# Mutational Notes on a Minibinder for the Helicase Domain of Mouse DNA Helicase Q1

## The covered surface

The binder covered a largely greasy surface on the target, the helicase ATP-binding domain of mouse ATP-dependent DNA helicase Q1. Leucines, a proline and a cysteine on the target's helices formed its center, nonpolar strand residues lay along one side, and a polar, partly charged loop bounded another. Structures and outcomes alike were computed, not measured, and whether any of these designs really binds is unknown.

Target sequence: INVTMARKDIFLVMPTGGGKSLCYQLPALCSDGFTLVICPLISLMEDQLMVLKQLGISATMLNASSSKEHVKWVHAEMVNKNSQLKLIYVTPEKIAKSKMFMSRLEKAYEAGRLTGAAVDEVHCCSQWGHDFRPDYKALGILKRQFPNASLMGLTATATNHVLKDVQKILCVGKCL

Starting design, a 67-residue minibinder and the first template: DKKEILRIILRILKNYVKKNKKAKKLVEKAINGSNKDMIDKIEEILKALGNKKRAKLAEKLIKKYLK

Folding the sequences together gives this model.
Amino acid sequence: INVTMARKDIFLVMPTGGGKSLCYQLPALCSDGFTLVICPLISLMEDQLMVLKQLGISATMLNASSSKEHVKWVHAEMVNKNSQLKLIYVTPEKIAKSKMFMSRLEKAYEAGRLTGAAVDEVHCCSQWGHDFRPDYKALGILKRQFPNASLMGLTATATNHVLKDVQKILCVGKCL
Amino acid sequence: DKKEILRIILRILKNYVKKNKKAKKLVEKAINGSNKDMIDKIEEILKALGNKKRAKLAEKLIKKYLK
């Protein structure tokens, strides 16, 4: 397991398994706000959400198939100071393409409710990696707009070249 | 390894406990101490943050993934 930290930002190179998700799920329970989790595959989100619900941990997701009612509920919870919601899962497309979501996220940040963001499969940011996804390149906005929210990048497979490229794309200076 | 993951989580938790002197002291003690009873140490940190319910949820989450 390789860990790179700069101030509030963390990059983890860890083997595939449940221990990787614990690294952002457990700290989310330590805050009064919520953690945004960016994940490239809805099936991976669904697997994690099923476990969290079985344990009684409040978590949800937003994707292209989410109903208008569900989106409205999530957007309300994001700024609700009494919300018990700890984890919100989104695809990178939501960050890249939804101005409404980003506006809501900014309001949550200003209210002190956005305490962190976790970018799973973070190697997808880099064209030099084995699984480049263009919408991941847009994720640099998270650090630029929300500098006080801890950014965590996680991958099972990344070279130093890919990790340096990812850090540049995500606008992360010295790691914490 | 379970213990390595829990130590990484302790390092991450330092950022979440900065404003709570009791929790900060517990995190620093756990980081500098042995790997014995690490789940109990994390639960104690969460209790110091003032939330027993979250401490129990954290224990369940750890056991689910690191059992």

Three binder helices made the contacts. Helix 1 ran from the target's I1 and V3 past I10 and M152 to P27. Helix 3 placed L46 and L49 against C30. Helix 4 set L61 among L22, Q25, L55 and I57, while R54 paired with D32 at the charged edge.

## Helix 4 over L22, Q25 and V51, with the K8 and I10 side

The first mutant combined L13->Y in helix 1 with K64->Y and Y65->H in helix 4. Its predicted binding was reduced, and the template stayed. Y13 still packed against the target's P27 and C30 and added a hydrogen bond to the C30 backbone. Y64 kept its contact with V51. H65 exchanged G18 and V51 for L22 and a hydrogen bond to Q25. These contacts do not explain the drop, and the three mutations cannot be separated.

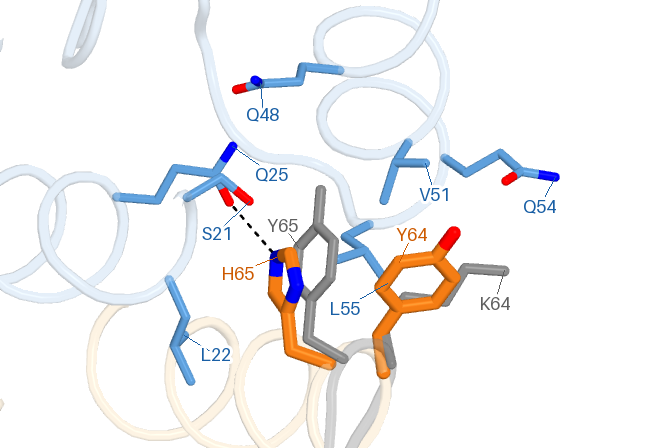
Binder mutations Y65->H and K64->Y near target residues L22, Q25 and V51, with old side chains gray, new ones orange and the target's residues blue. The close-ups each come from a single predicted structure, whose polar contacts are dashed; some don't hold up in repeat predictions, and the text doesn't count them.

The second mutant carried E4->Y at the start of helix 1 and L61->Q in helix 4. Predicted affinity fell, so the template was retained. Y4 still met the target's I1, as E4 had. Q61 held on to L22, L55 and I57 and made a hydrogen bond to Q25. A polar side chain in this leucine-lined site may have been the weaker fit, though E4->Y was not tested apart from it.

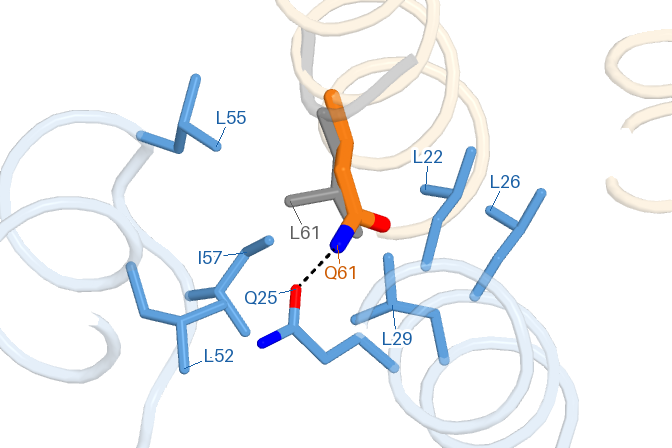
Binder mutation L61->Q near target residues L22, Q25, L55 and I57.

The third mutant joined N15->I in helix 1, S34->P in a loop and K64->Y in helix 4. It ranked higher in the predictions and became the new template. N15 had made only slight contact with the target's R7, K8 and I10, whereas I15 packed firmly against K8 and I10. Y64 reached L55 as well as V51. Position 34 had no steady contact before or after. The added nonpolar surface plausibly helped, but the share of each mutation is unknown.

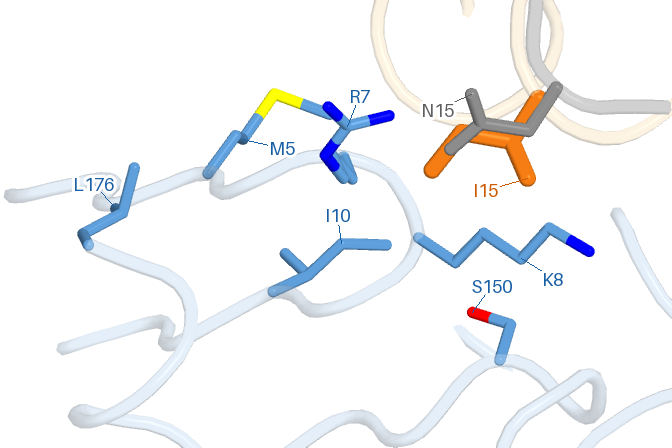
Binder mutation N15->I near target residues K8 and I10.

The fourth mutant tested Y65->K in helix 4 alone. Predicted binding was essentially unchanged, and the template was kept. Y65 had packed against the target's G18, S21, L22 and Q25, with a hydrogen bond to Q25. K65 kept L22 and formed hydrogen bonds to S21, Q25 and Q48. The new polar contacts may have offset the lost aromatic packing.

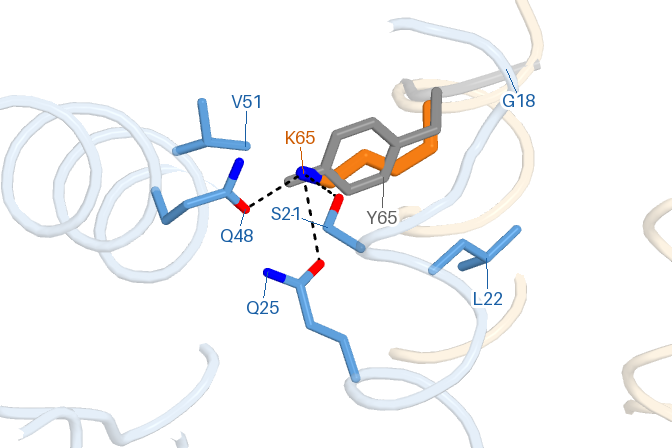
Binder mutation Y65->K near target residues S21, L22, Q25 and Q48.

## The L26 to C30 patch and the helix 1 face

The fifth mutant paired L46->W in helix 3 with L61->V in helix 4. It ranked level with the template in the predictions and was not carried forward. W46 added L26 to the existing contacts with the target's L29 and C30, plus a hydrogen bond to the L29 backbone. V61 kept only I57, giving up L22, Q25 and L26. Gains at one site may have balanced losses at the other.

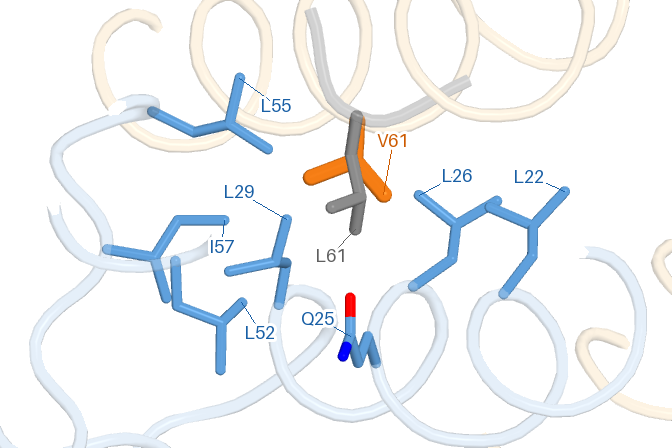
Binder mutation L61->V near target residues L22, Q25, L26 and I57.

The sixth mutant brought together I5->L in helix 1 and L46->F in helix 3. Predicted binding was improved, and this design became the template. L5 touched several target residues lightly, among them M14, G19 and L22, in place of the firmer I5 contact with G19. F46 packed against L26, L29 and C30, one residue more than L46 had. The larger aromatic ring may have suited this nonpolar patch, but the pair was not separated.

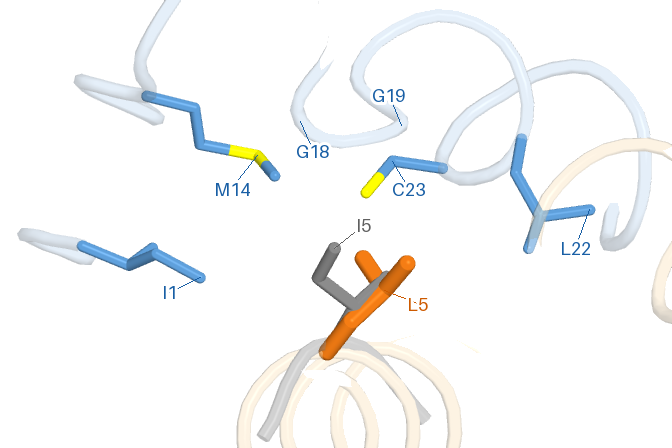
Binder mutation I5->L near target residues I1, M14, G19 and L22.

The seventh mutant changed F46->M in helix 3 and L61->H in helix 4. Predicted affinity fell, leaving the template in place. M46 no longer reached the target's L26. H61 kept all the contacts of L61 and added L55 and a hydrogen bond to Q25. A polar ring among leucines and the lost aromatic contact are both possible causes.

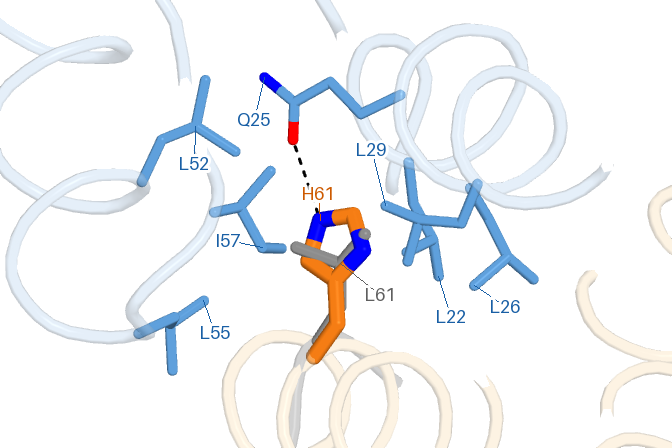
Binder mutation L61->H near target residues L22, Q25, L26, L55 and I57.

The eighth mutant held E4->M in helix 1 with L61->I and Y65->L in helix 4. It ranked lower in the predictions, and the template stood. M4 still packed on the target's I1, and I61 exchanged L26 for L55. L65 kept L22 but lost S21 and Q25, including the hydrogen bond. Leucine cannot make that side-chain hydrogen bond, which may have contributed.

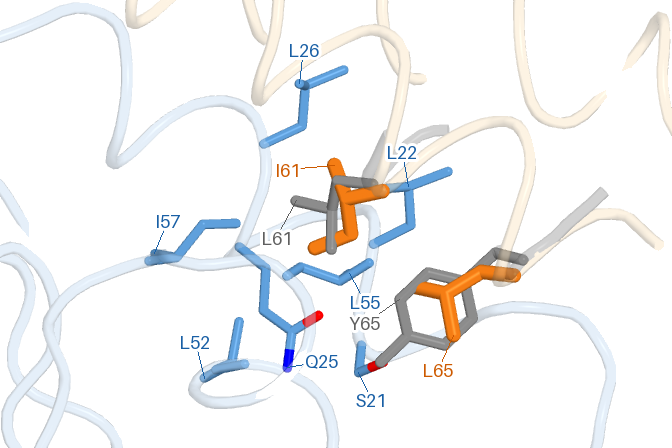
Binder mutations L61->I and Y65->L near target residues S21, L22, Q25, L26 and L55.

The ninth mutant combined I12->F in helix 1 with L57->A in helix 4. Predicted binding was reduced, and the template was unchanged. I12 had packed against the target's I10, C23, P27 and M152; F12 retained only I10 and M152. A57 kept I57 but lost G56. Both sites gave up nonpolar contact, a likely but shared cause.

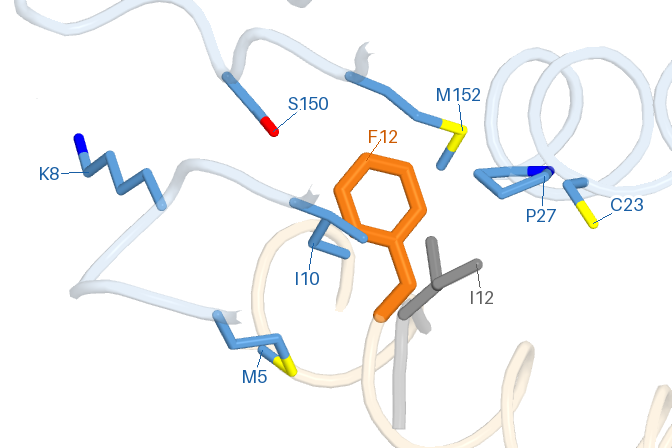
Binder mutation I12->F near target residues I10, C23, P27 and M152.

## The S31 and D32 edge and the P27 side

The tenth mutant carried E4->H in helix 1, with R54->K and Y64->F in helix 4. Predicted affinity neither rose nor fell appreciably, and the template was kept. H4 and F64 maintained their contacts with the target's I1 and V51. R54 had bridged to D32 and hydrogen-bonded to the C30 backbone, despite the like charge of nearby K86. K54 instead packed on L29 and hydrogen-bonded to its backbone. Lysine's retained positive charge may have made the exchange tolerable.

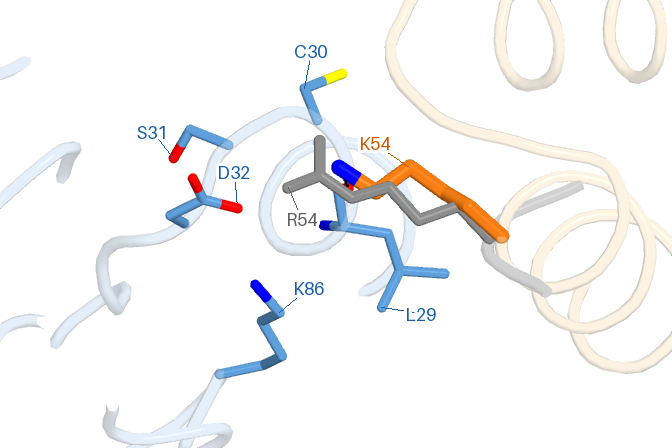
Binder mutation R54->K near target residues L29, C30, S31, D32 and K86.

The eleventh mutant contained E4->G and Y16->K in helix 1 and I62->V in helix 4. Its predicted binding was about equal to the template's, which was retained. G4 barely met the target's I1, while V62 still packed on L26. K16 kept P27 and C30 and exchanged packing on S150 for hydrogen bonds to S150 and the T115 backbone. Those polar contacts may have compensated for the lost ring.

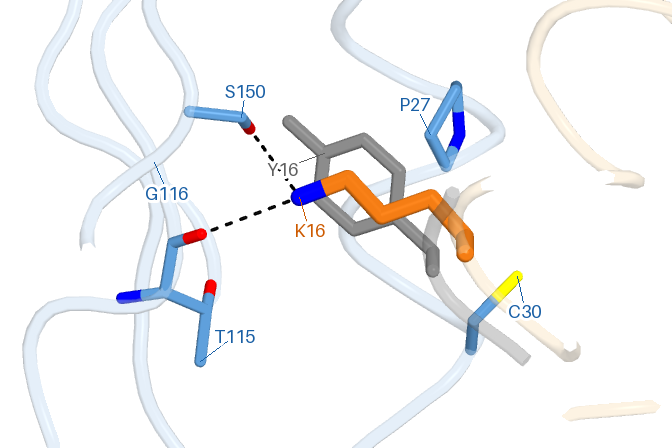
Binder mutation Y16->K near target residues P27, C30, T115 and S150.

The twelfth mutant made one mutation, L13->R in helix 1. Predicted binding was sharply reduced, and the template remained. L13 had packed on the target's P27; R13 touched L26, P27 and C30. More contacts did not mean a better fit: placing a charge against this nonpolar patch was probably costly.

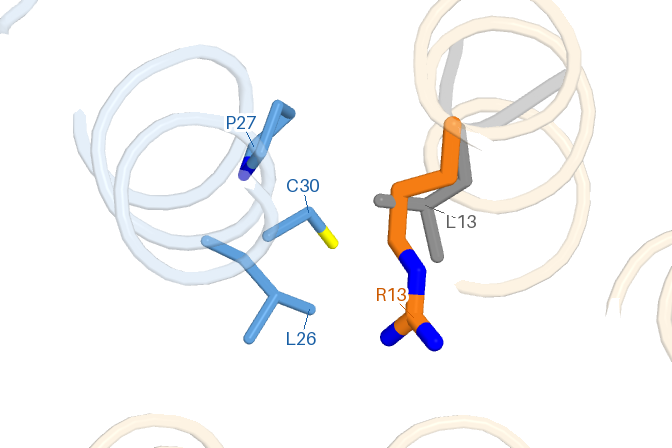
Binder mutation L13->R near target residues L26, P27 and C30.

## Where helices 3 and 4 meet the target

The thirteenth mutant joined R54->F and L61->W, both in helix 4. Predicted affinity fell steeply, and the template was not replaced. F54 packed on the target's L29 and K86 but lost the salt bridge with D32 and the hydrogen bond to the C30 backbone. W61 gained L52 and L55 while losing L26 and I57. The missing positive charge near D32 and the bulk of tryptophan are both plausible causes.

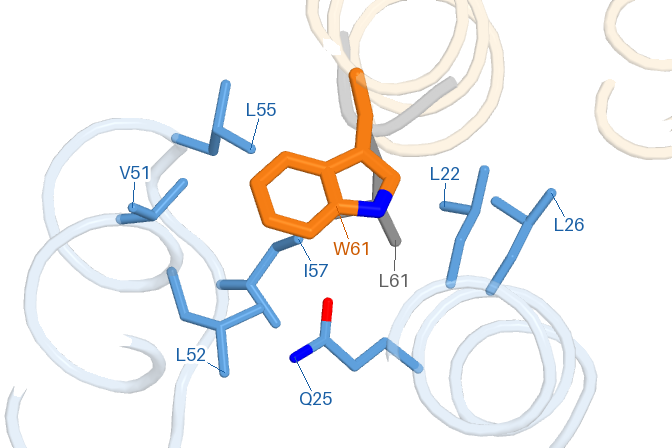
Binder mutation L61->W near target residues L22, Q25, L26, L52, L55 and I57.

The fourteenth mutant combined L49->Y in helix 3 with A58->W and L61->H in helix 4. It ranked far lower in the predictions, so the template persisted. Y49 kept the target's C30 and added S31 and a hydrogen bond to the C30 backbone. W58 packed on L26, which A58 had scarcely met, and H61 again gained L55 and a hydrogen bond to Q25. Fitting tryptophan where alanine had been may have disturbed the packing, but the contacts do not settle it.

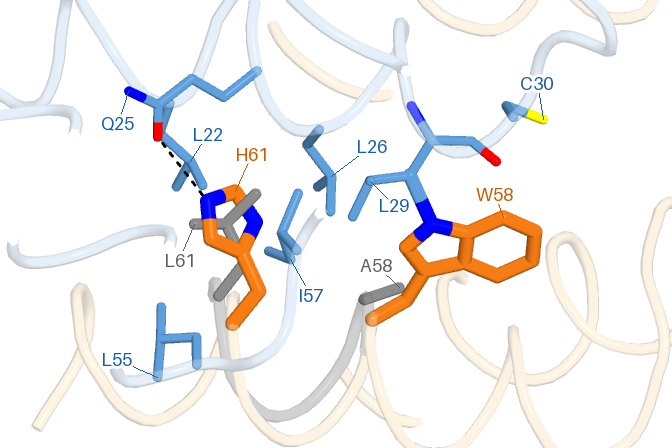
Binder mutations L61->H and A58->W near target residues L22, Q25, L26, L29 and L55.

The fifteenth mutant tested I62->L in helix 4 alone. Predicted binding was improved, and L62 entered the template. Both side chains packed on the target's L26. Elsewhere, L66 gained L22 and E4 gained a hydrogen bond to the I1 backbone, while R54 lost its bond to the C30 backbone. Leucine and isoleucine differ only in shape, so a subtly better fit is the most that can be inferred.

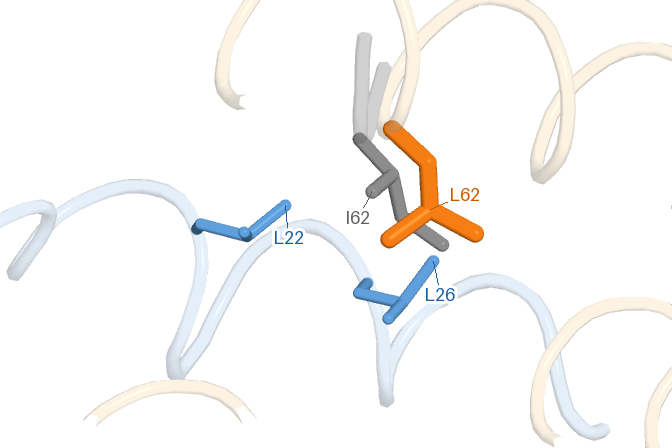
Binder mutation I62->L near target residues L22 and L26.

The sixteenth mutant paired L49->Y in helix 3 with L62->Y in helix 4. Predicted binding was greatly reduced, and the template was kept. Y49 made the same contacts with the target's C30 and S31 as in the fourteenth mutant. Y62 left L26 for L22. The larger, more polar tyrosines may have fitted this nonpolar seam poorly, though neither was tested alone.

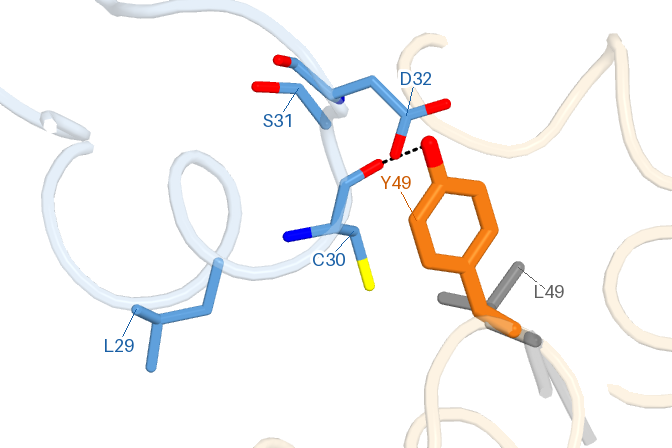
Binder mutation L49->Y near target residues L29, C30 and S31.

## The assembled interface

The overall best design was therefore the template from the fifteenth mutant, carrying I5->L, N15->I, S34->P, L46->F, I62->L and K64->Y. It ranked far higher than the starting design in predicted binding, and its interface was modelled with confidence.

Final design: DKKELLRIILRILKIYVKKNKKAKKLVEKAINGPNKDMIDKIEEIFKALGNKKRAKLAEKLLKYYLK

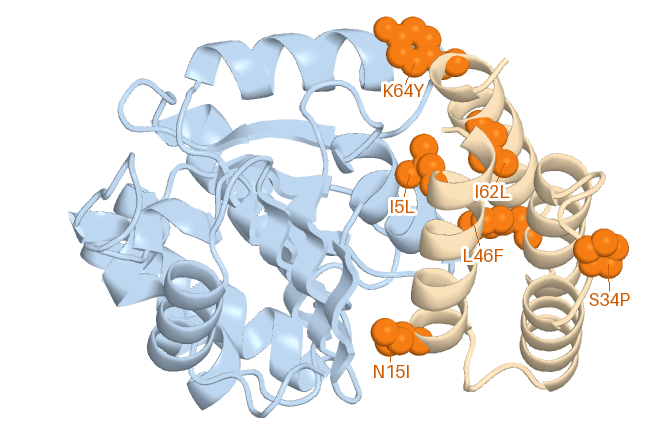
The whole final complex, with the target pale blue, the binder pale orange and the side chains that differ from the start as orange spheres.

## What this target wants from a binder

The predictions favored a nonpolar core with a few well-placed polar groups. Against the target's P27, binder position 13 called for leucine; arginine alone was strongly disfavored, and tyrosine appeared only in a weaker combination. Position 62, facing L26, favored leucine over isoleucine. Position 46 seemed to suit phenylalanine against L26, L29 and C30, and isoleucine at position 15 seemed to suit K8 and I10, although both arrived with other mutations.

At position 61, between L22 and I57, leucine was never surpassed. Glutamine, histidine, isoleucine and tryptophan all appeared in weaker mutants, and valine in one that held level, always with other mutations. Leucine at position 49 also looked worth keeping, since both mutants with tyrosine there fell sharply.

Polar groups were favored at the edges. A positive charge at position 54 suited the neighborhood of D32, with arginine and lysine both accepted. Tyrosine or lysine at position 65 could serve S21 and Q25, and an aromatic residue at position 64 could cover V51. Position 4 seemed tolerant. The predictions advised most clearly against a charge facing P27 and, with less certainty, against extra bulk or polarity within the leucine-lined core. Added contacts or hydrogen bonds did not by themselves predict a better design.